Scientist: The target is copper resistance protein C from Xanthomonas campestris pv. juglandis. Its site combines beta strands with a methionine-rich loop, and the binder is a 63-residue helical minibinder.

Target sequence: HPKLVVSSPVDNATVSAPATINLSFTEKLLPSLSGAELTMTKMPGMEMPPMKVAAKAAPSADGKSLIVTPDKPLSTGTYRLHWRVVSNDTHPVKGSISFSVK

Starting binder: SEEDSFFYDFLSPEEEARQFDRFFRKLRKNSPEFREDLFRIVFDQMEEEALAKFMYYFMKFMQ

Co-folded model of the target and the binder:
Amino acid sequence: HPKLVVSSPVDNATVSAPATINLSFTEKLLPSLSGAELTMTKMPGMEMPPMKVAAKAAPSADGKSLIVTPDKPLSTGTYRLHWRVVSNDTHPVKGSISFSVK
Amino acid sequence: SEEDSFFYDFLSPEEEARQFDRFFRKLRKNSPEFREDLFRIVFDQMEEEALAKFMYYFMKFMQ
Repeated sequence: HPKLVVSSPVDNATVSAPATINLSFTEKLLPSLSGAELTMTKMPGMEMPPMKVAAKAAPSADGKSLIVTPDKPLSTGTYRLHWRVVSNDTHPVKGSISFSVK
Repeated sequence: SEEDSFFYDFLSPEEEARQFDRFFRKLRKNSPEFREDLFRIVFDQMEEEALAKFMYYFMKFMQ
């Protein structure tokens, strides 16, 4: 089963607006069966219902990472990236990370 | 089945509606500038389906 090794941003980090969000796994992923969804959950001064942010996910060159690129620069606020990945063992594994943009 | 869903943990329609109702009640109490900034962020960065859902609940709860 694939396991998340590291993410950028790290879970629960506060960072300047990242151009990409990177998730690295222990195994090569099946790109057609793997993906991620970015949601915004807070803006300054107000929590929001989780709302999907326009973003694209693509595999890394070695196939072990998902690289998520928002369509527009992320505004200040709190975000959650939901991910689901499948490797050659065909068993999906899912999780999420959260980060804030200062 | 639920195992085939890409993301299982989405809210039920009833919980979603309650969250948006609560959200727009709070938003109505904020300044016009804050509301304008929020709408700009929503229109600029949200996915089309999320924007459509936002507009549906805006029409339902802000009008």

Colleague: Every structure and binding effect here is computed rather than measured. Each mutant is built on, and compared with, the best so far: the working design.

Scientist: Suppose I claim F6I makes a better binder. Do you agree?

Colleague: No, predicted binding is about equal, so F6 stays. In the binder's opening loop, phenylalanine rests on target G35 and R84. Isoleucine loses G35 but keeps R84 and adds a backbone hydrogen bond to it, perhaps an even trade.

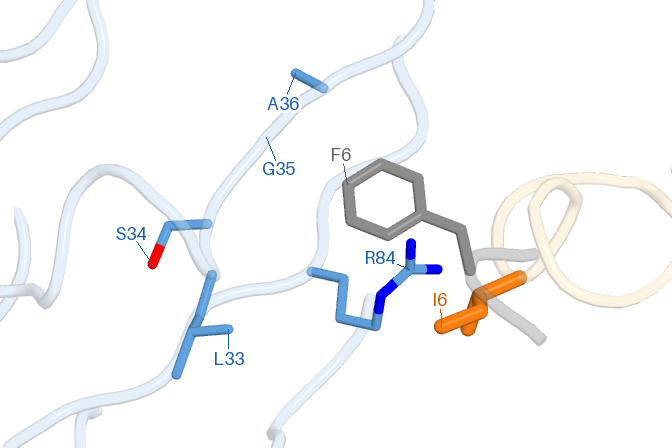
F6I near target G35 and R84, with the old side chain gray, the new one orange and target residues blue. These views use one predicted model apiece and draw its polar contacts as dashes; the discussion ignores those that don't recur across predictions.

Scientist: Would F23L make binding worse or better?

Colleague: Worse, by prediction. The helix 1 ring lies against target M46, M48 and P49. Leucine loses M48, suggesting it covers this nonpolar loop less well.

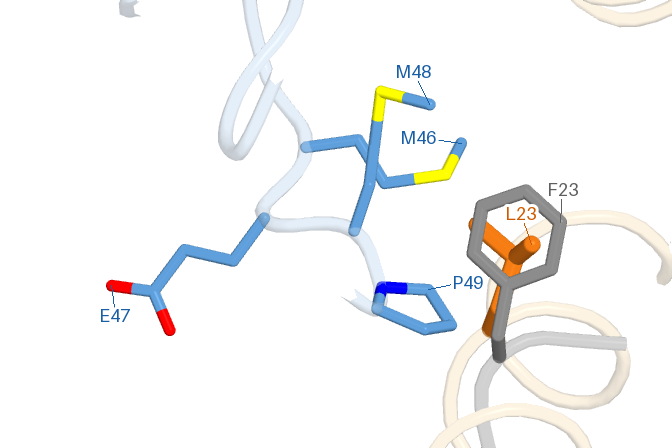
F23L beside target M46, M48 and P49.

Scientist: Say we introduce F10G+K26R. Gain, loss or no real change?

Colleague: A slight predicted gain, making this the working design. Binder loop position 10 has no lasting contact either way. In helix 1, lysine grazes target M46, and arginine also brushes E47. Binder V42 picks up target M51, but the contacts offer no clear explanation.

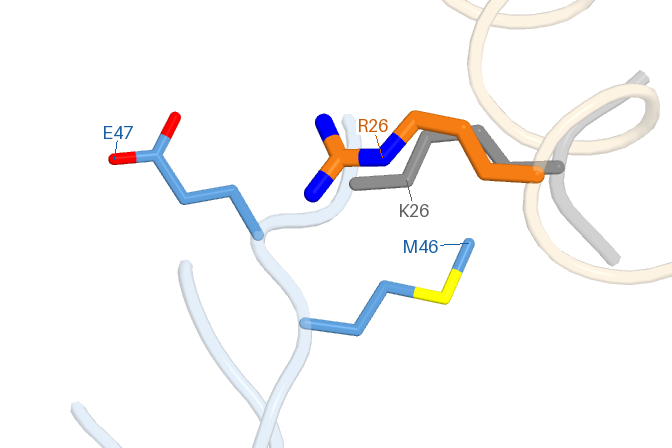
K26R beside target M46 and E47.

Scientist: Assume F6I+F20Y+E47D goes in. Is binding predicted to drop?

Colleague: No, it's predicted to rise, and all three carry forward. Isoleucine preserves contacts with target R84 and K94. Tyrosine in helix 1 reaches target M51 as well as P49. Aspartate, in the loop after helix 2, keeps the backbone hydrogen bond and salt bridge to target K52 while adding A54. Broader packing may help, though no single replacement can take the credit.

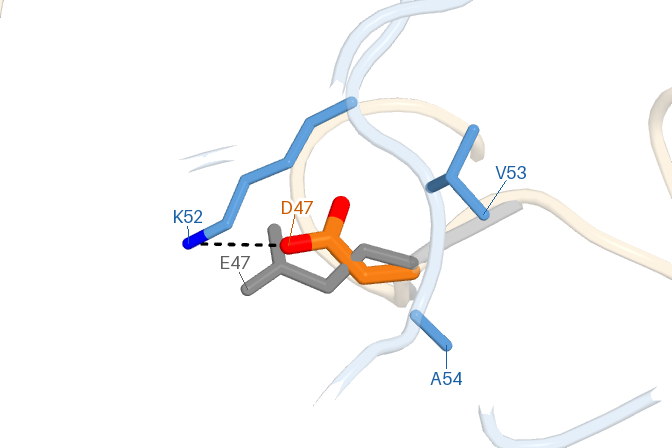
E47D beside target K52, V53 and A54.

Scientist: Is I6F+A50G likely to gain or lose affinity?

Colleague: Neither; predicted affinity roughly holds, and the working design stands. Phenylalanine keeps target R84 but loses the backbone bond to K94, which binder S5 takes over. Without alanine's methyl, position 50 in helix 3 leaves target M51 and only skims K52. Binder M46 now meets K52, possibly compensating.

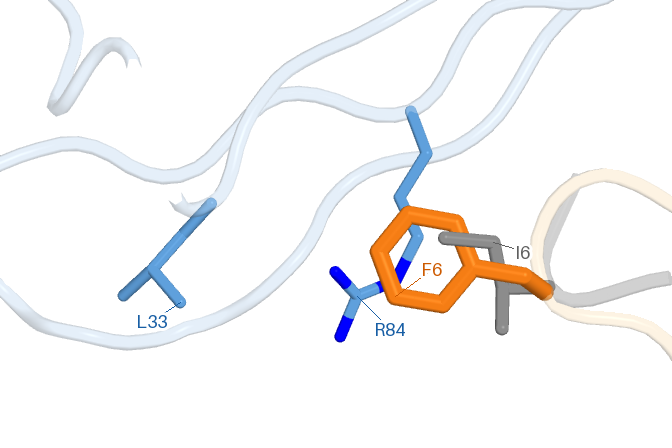
I6F beside target L33 and R84.

Scientist: True or false: F7E+Y20F+Q45L would impair recognition.

Colleague: False; modelled recognition stays about steady, and nothing is adopted. Binder loop residue F7 covers target G35, A36, E37, H82, W83 and R84, whereas glutamate merely grazes K94. Binder I6 takes over part of that surface, perhaps cushioning the loss. Position 20 keeps target P49 and M51. In helix 2, leucine cannot make glutamine's side-chain hydrogen bonds to target S75 and Y79, but touches K72 and retains the backbone bond to A54.

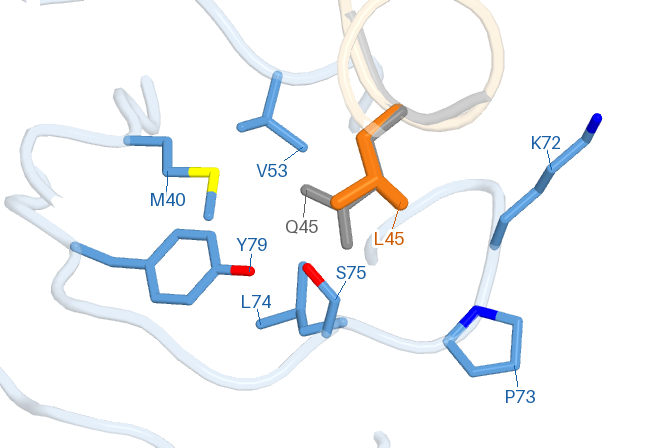
Q45L near target K72, S75 and Y79.

Scientist: Agree or disagree: F23N+D44A beats the working design.

Colleague: Disagree; it's predicted to bind far worse. Binder F23 spans target M46, M48, P49 and M51, while small, polar asparagine reaches only M46. Alanine in helix 2 removes aspartate's salt bridge to target K72. Either loss could matter, and the first echoes F23L.

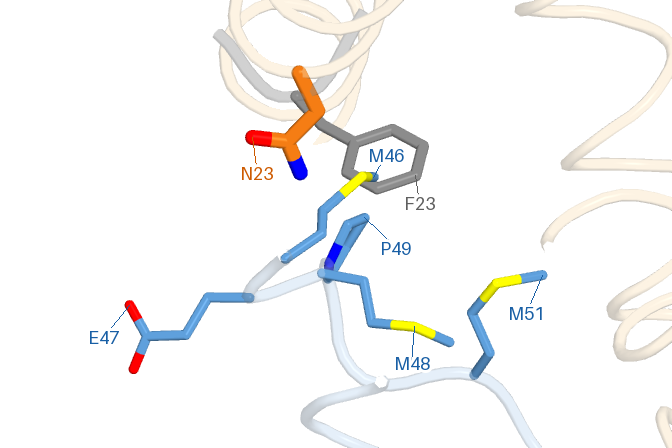
F23N near target M46, M48, P49 and M51.

Scientist: Hypothetically, is Q19L+D44E worse or better?

Colleague: Worse, in the predictions. Position 19 in helix 1 touches target P49 either way. Glutamate keeps aspartate's charge yet loses the salt bridge to target K72, so length may matter. Binder I6 also loses target R84 and K94, leaving the cause uncertain.

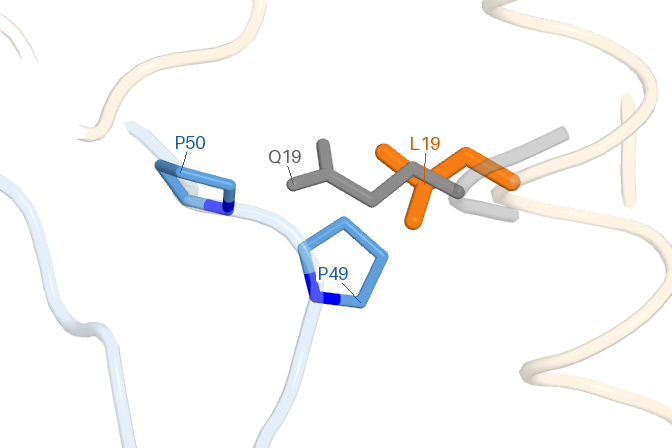
Q19L beside target P49 and P50.

Scientist: Say we build in L27Y+M46F. Gain, loss or little change?

Colleague: A predicted loss. Leucine in helix 1 sits against target M46, which tyrosine hardly reaches. The binder's own M46, in a loop, nestles against target M40, M51 and V53, and phenylalanine adds M48. But binder F23 loses target M51, and binder I41 loses target M40, so the rigid rings may disturb neighbouring packing.

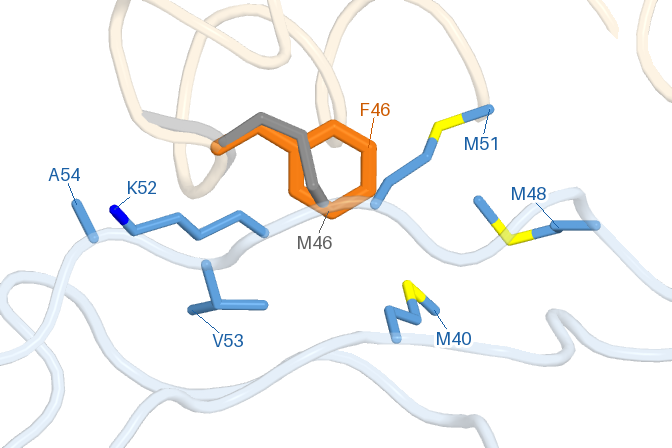
Binder M46F among target M40, M48, M51 and V53.

Scientist: With F7L+A50S, is binding expected to drop?

Colleague: Yes, it's expected to drop. Leucine retains only target A36 and E37 from phenylalanine's broad footprint. Serine keeps alanine's contacts with target M51 and K52 and adds a hydrogen bond to the K52 backbone. Lost strand coverage may contribute, although the mutant containing F7E holds level without the ring, perhaps because binder I6 fills in there.

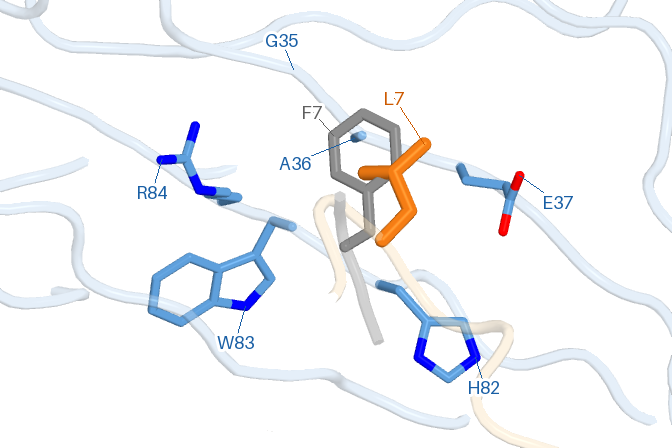
F7L near target A36, E37, H82, W83 and R84.

Scientist: How do you assess L38A: affinity gained or lost?

Colleague: Predicted affinity rises, and this becomes the working design. Both side chains contact target M43 from helix 2. With alanine, binder F23 gains M43, while binder F34 trades it for target G45. The smaller residue may let the target loop settle against F23.

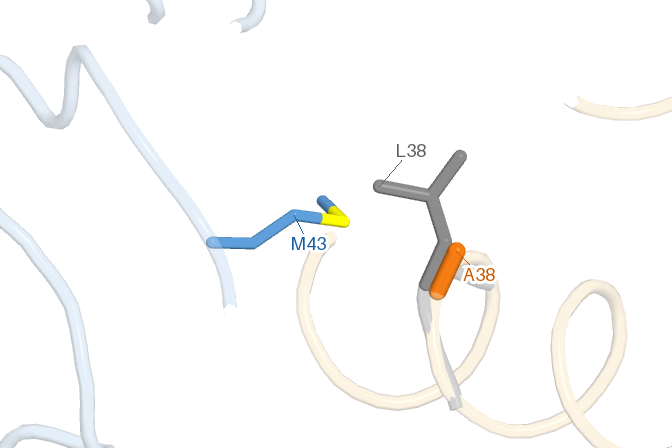
L38A beside target M43.

Scientist: Y8D would impair recognition. True or not?

Colleague: True, according to the prediction. Tyrosine in the opening loop hydrogen-bonds to target E37 and lies against E37, T39 and H82. Aspartate holds no stable contact, plausibly because it is shorter and shares E37's negative charge.

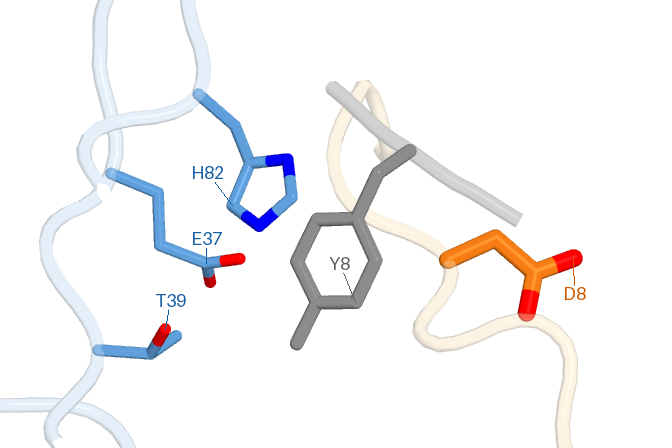
Y8D near target E37, T39 and H82.

Scientist: If I call I6E+Q45M a better binder, do you agree?

Colleague: No, computed binding is about equal, so neither is kept. Glutamate loses isoleucine's packing against target R84 but keeps the backbone bond to K94. Methionine exchanges glutamine's side-chain hydrogen bonds for packing against target M40, L74, S75 and Y79, possibly a fair swap. The backbone bond to target A54 survives.

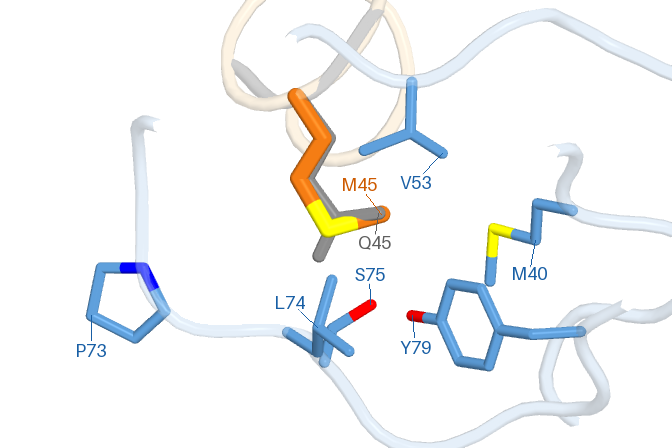
Q45M among target M40, L74, S75 and Y79.

Scientist: Would I41Q leave binding worse or better?

Colleague: Neither, by prediction, so I41 stays. This helix 2 isoleucine leans on target M40 and M43. Glutamine instead touches and hydrogen-bonds to target S75, which may offset the lost nonpolar contact.

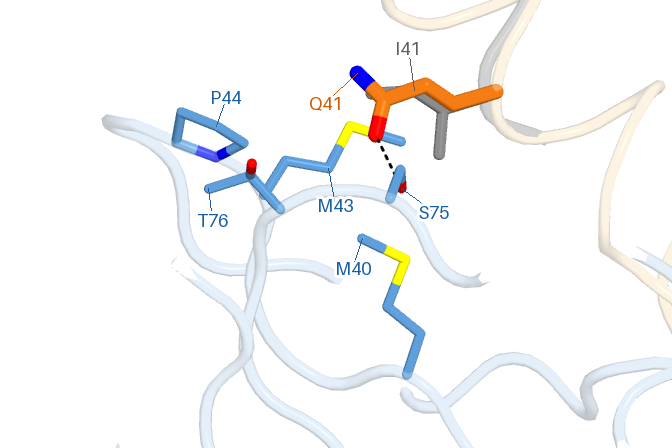
I41Q near target M40, M43 and S75.

Scientist: Which design comes out best overall?

Colleague: The one carrying F6I+F10G+F20Y+K26R+L38A+E47D. It is predicted to bind far better than the start, with a confidently modelled interface.

Its sequence: SEEDSIFYDGLSPEEEARQYDRFFRRLRKNSPEFREDAFRIVFDQMDEEALAKFMYYFMKFMQ

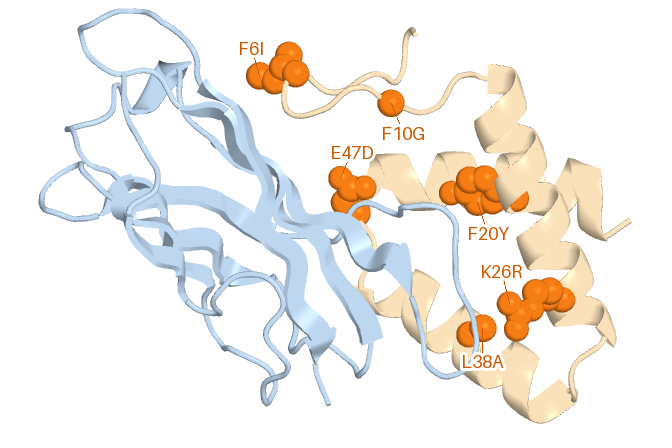
The final complex, with the target pale blue, the binder pale orange and side chains that differ from the start as orange spheres.

Scientist: So what does this target want from a binder?

Colleague: The predictions favor nonpolar cover for its methionine-rich loop: phenylalanine at binder position 23, supported by Y20, L27, F34 and M46, with a small alanine at 38. On the strands, they favor binder Y8 beside target E37, with hydrophobic cover from positions 6 and 7. Binder positions 45 and 47 make backbone hydrogen bonds with target A54 and K52, while binder D44 and D47 pair with target K72 and K52. Positions 6, 41 and 45 appear to accept varied side chains.

They disfavor shrinking binder F23 or putting aspartate at 8. Rings at 27 and 46, leucine at 7 and replacing D44 also look risky, though that evidence comes only from combined replacements.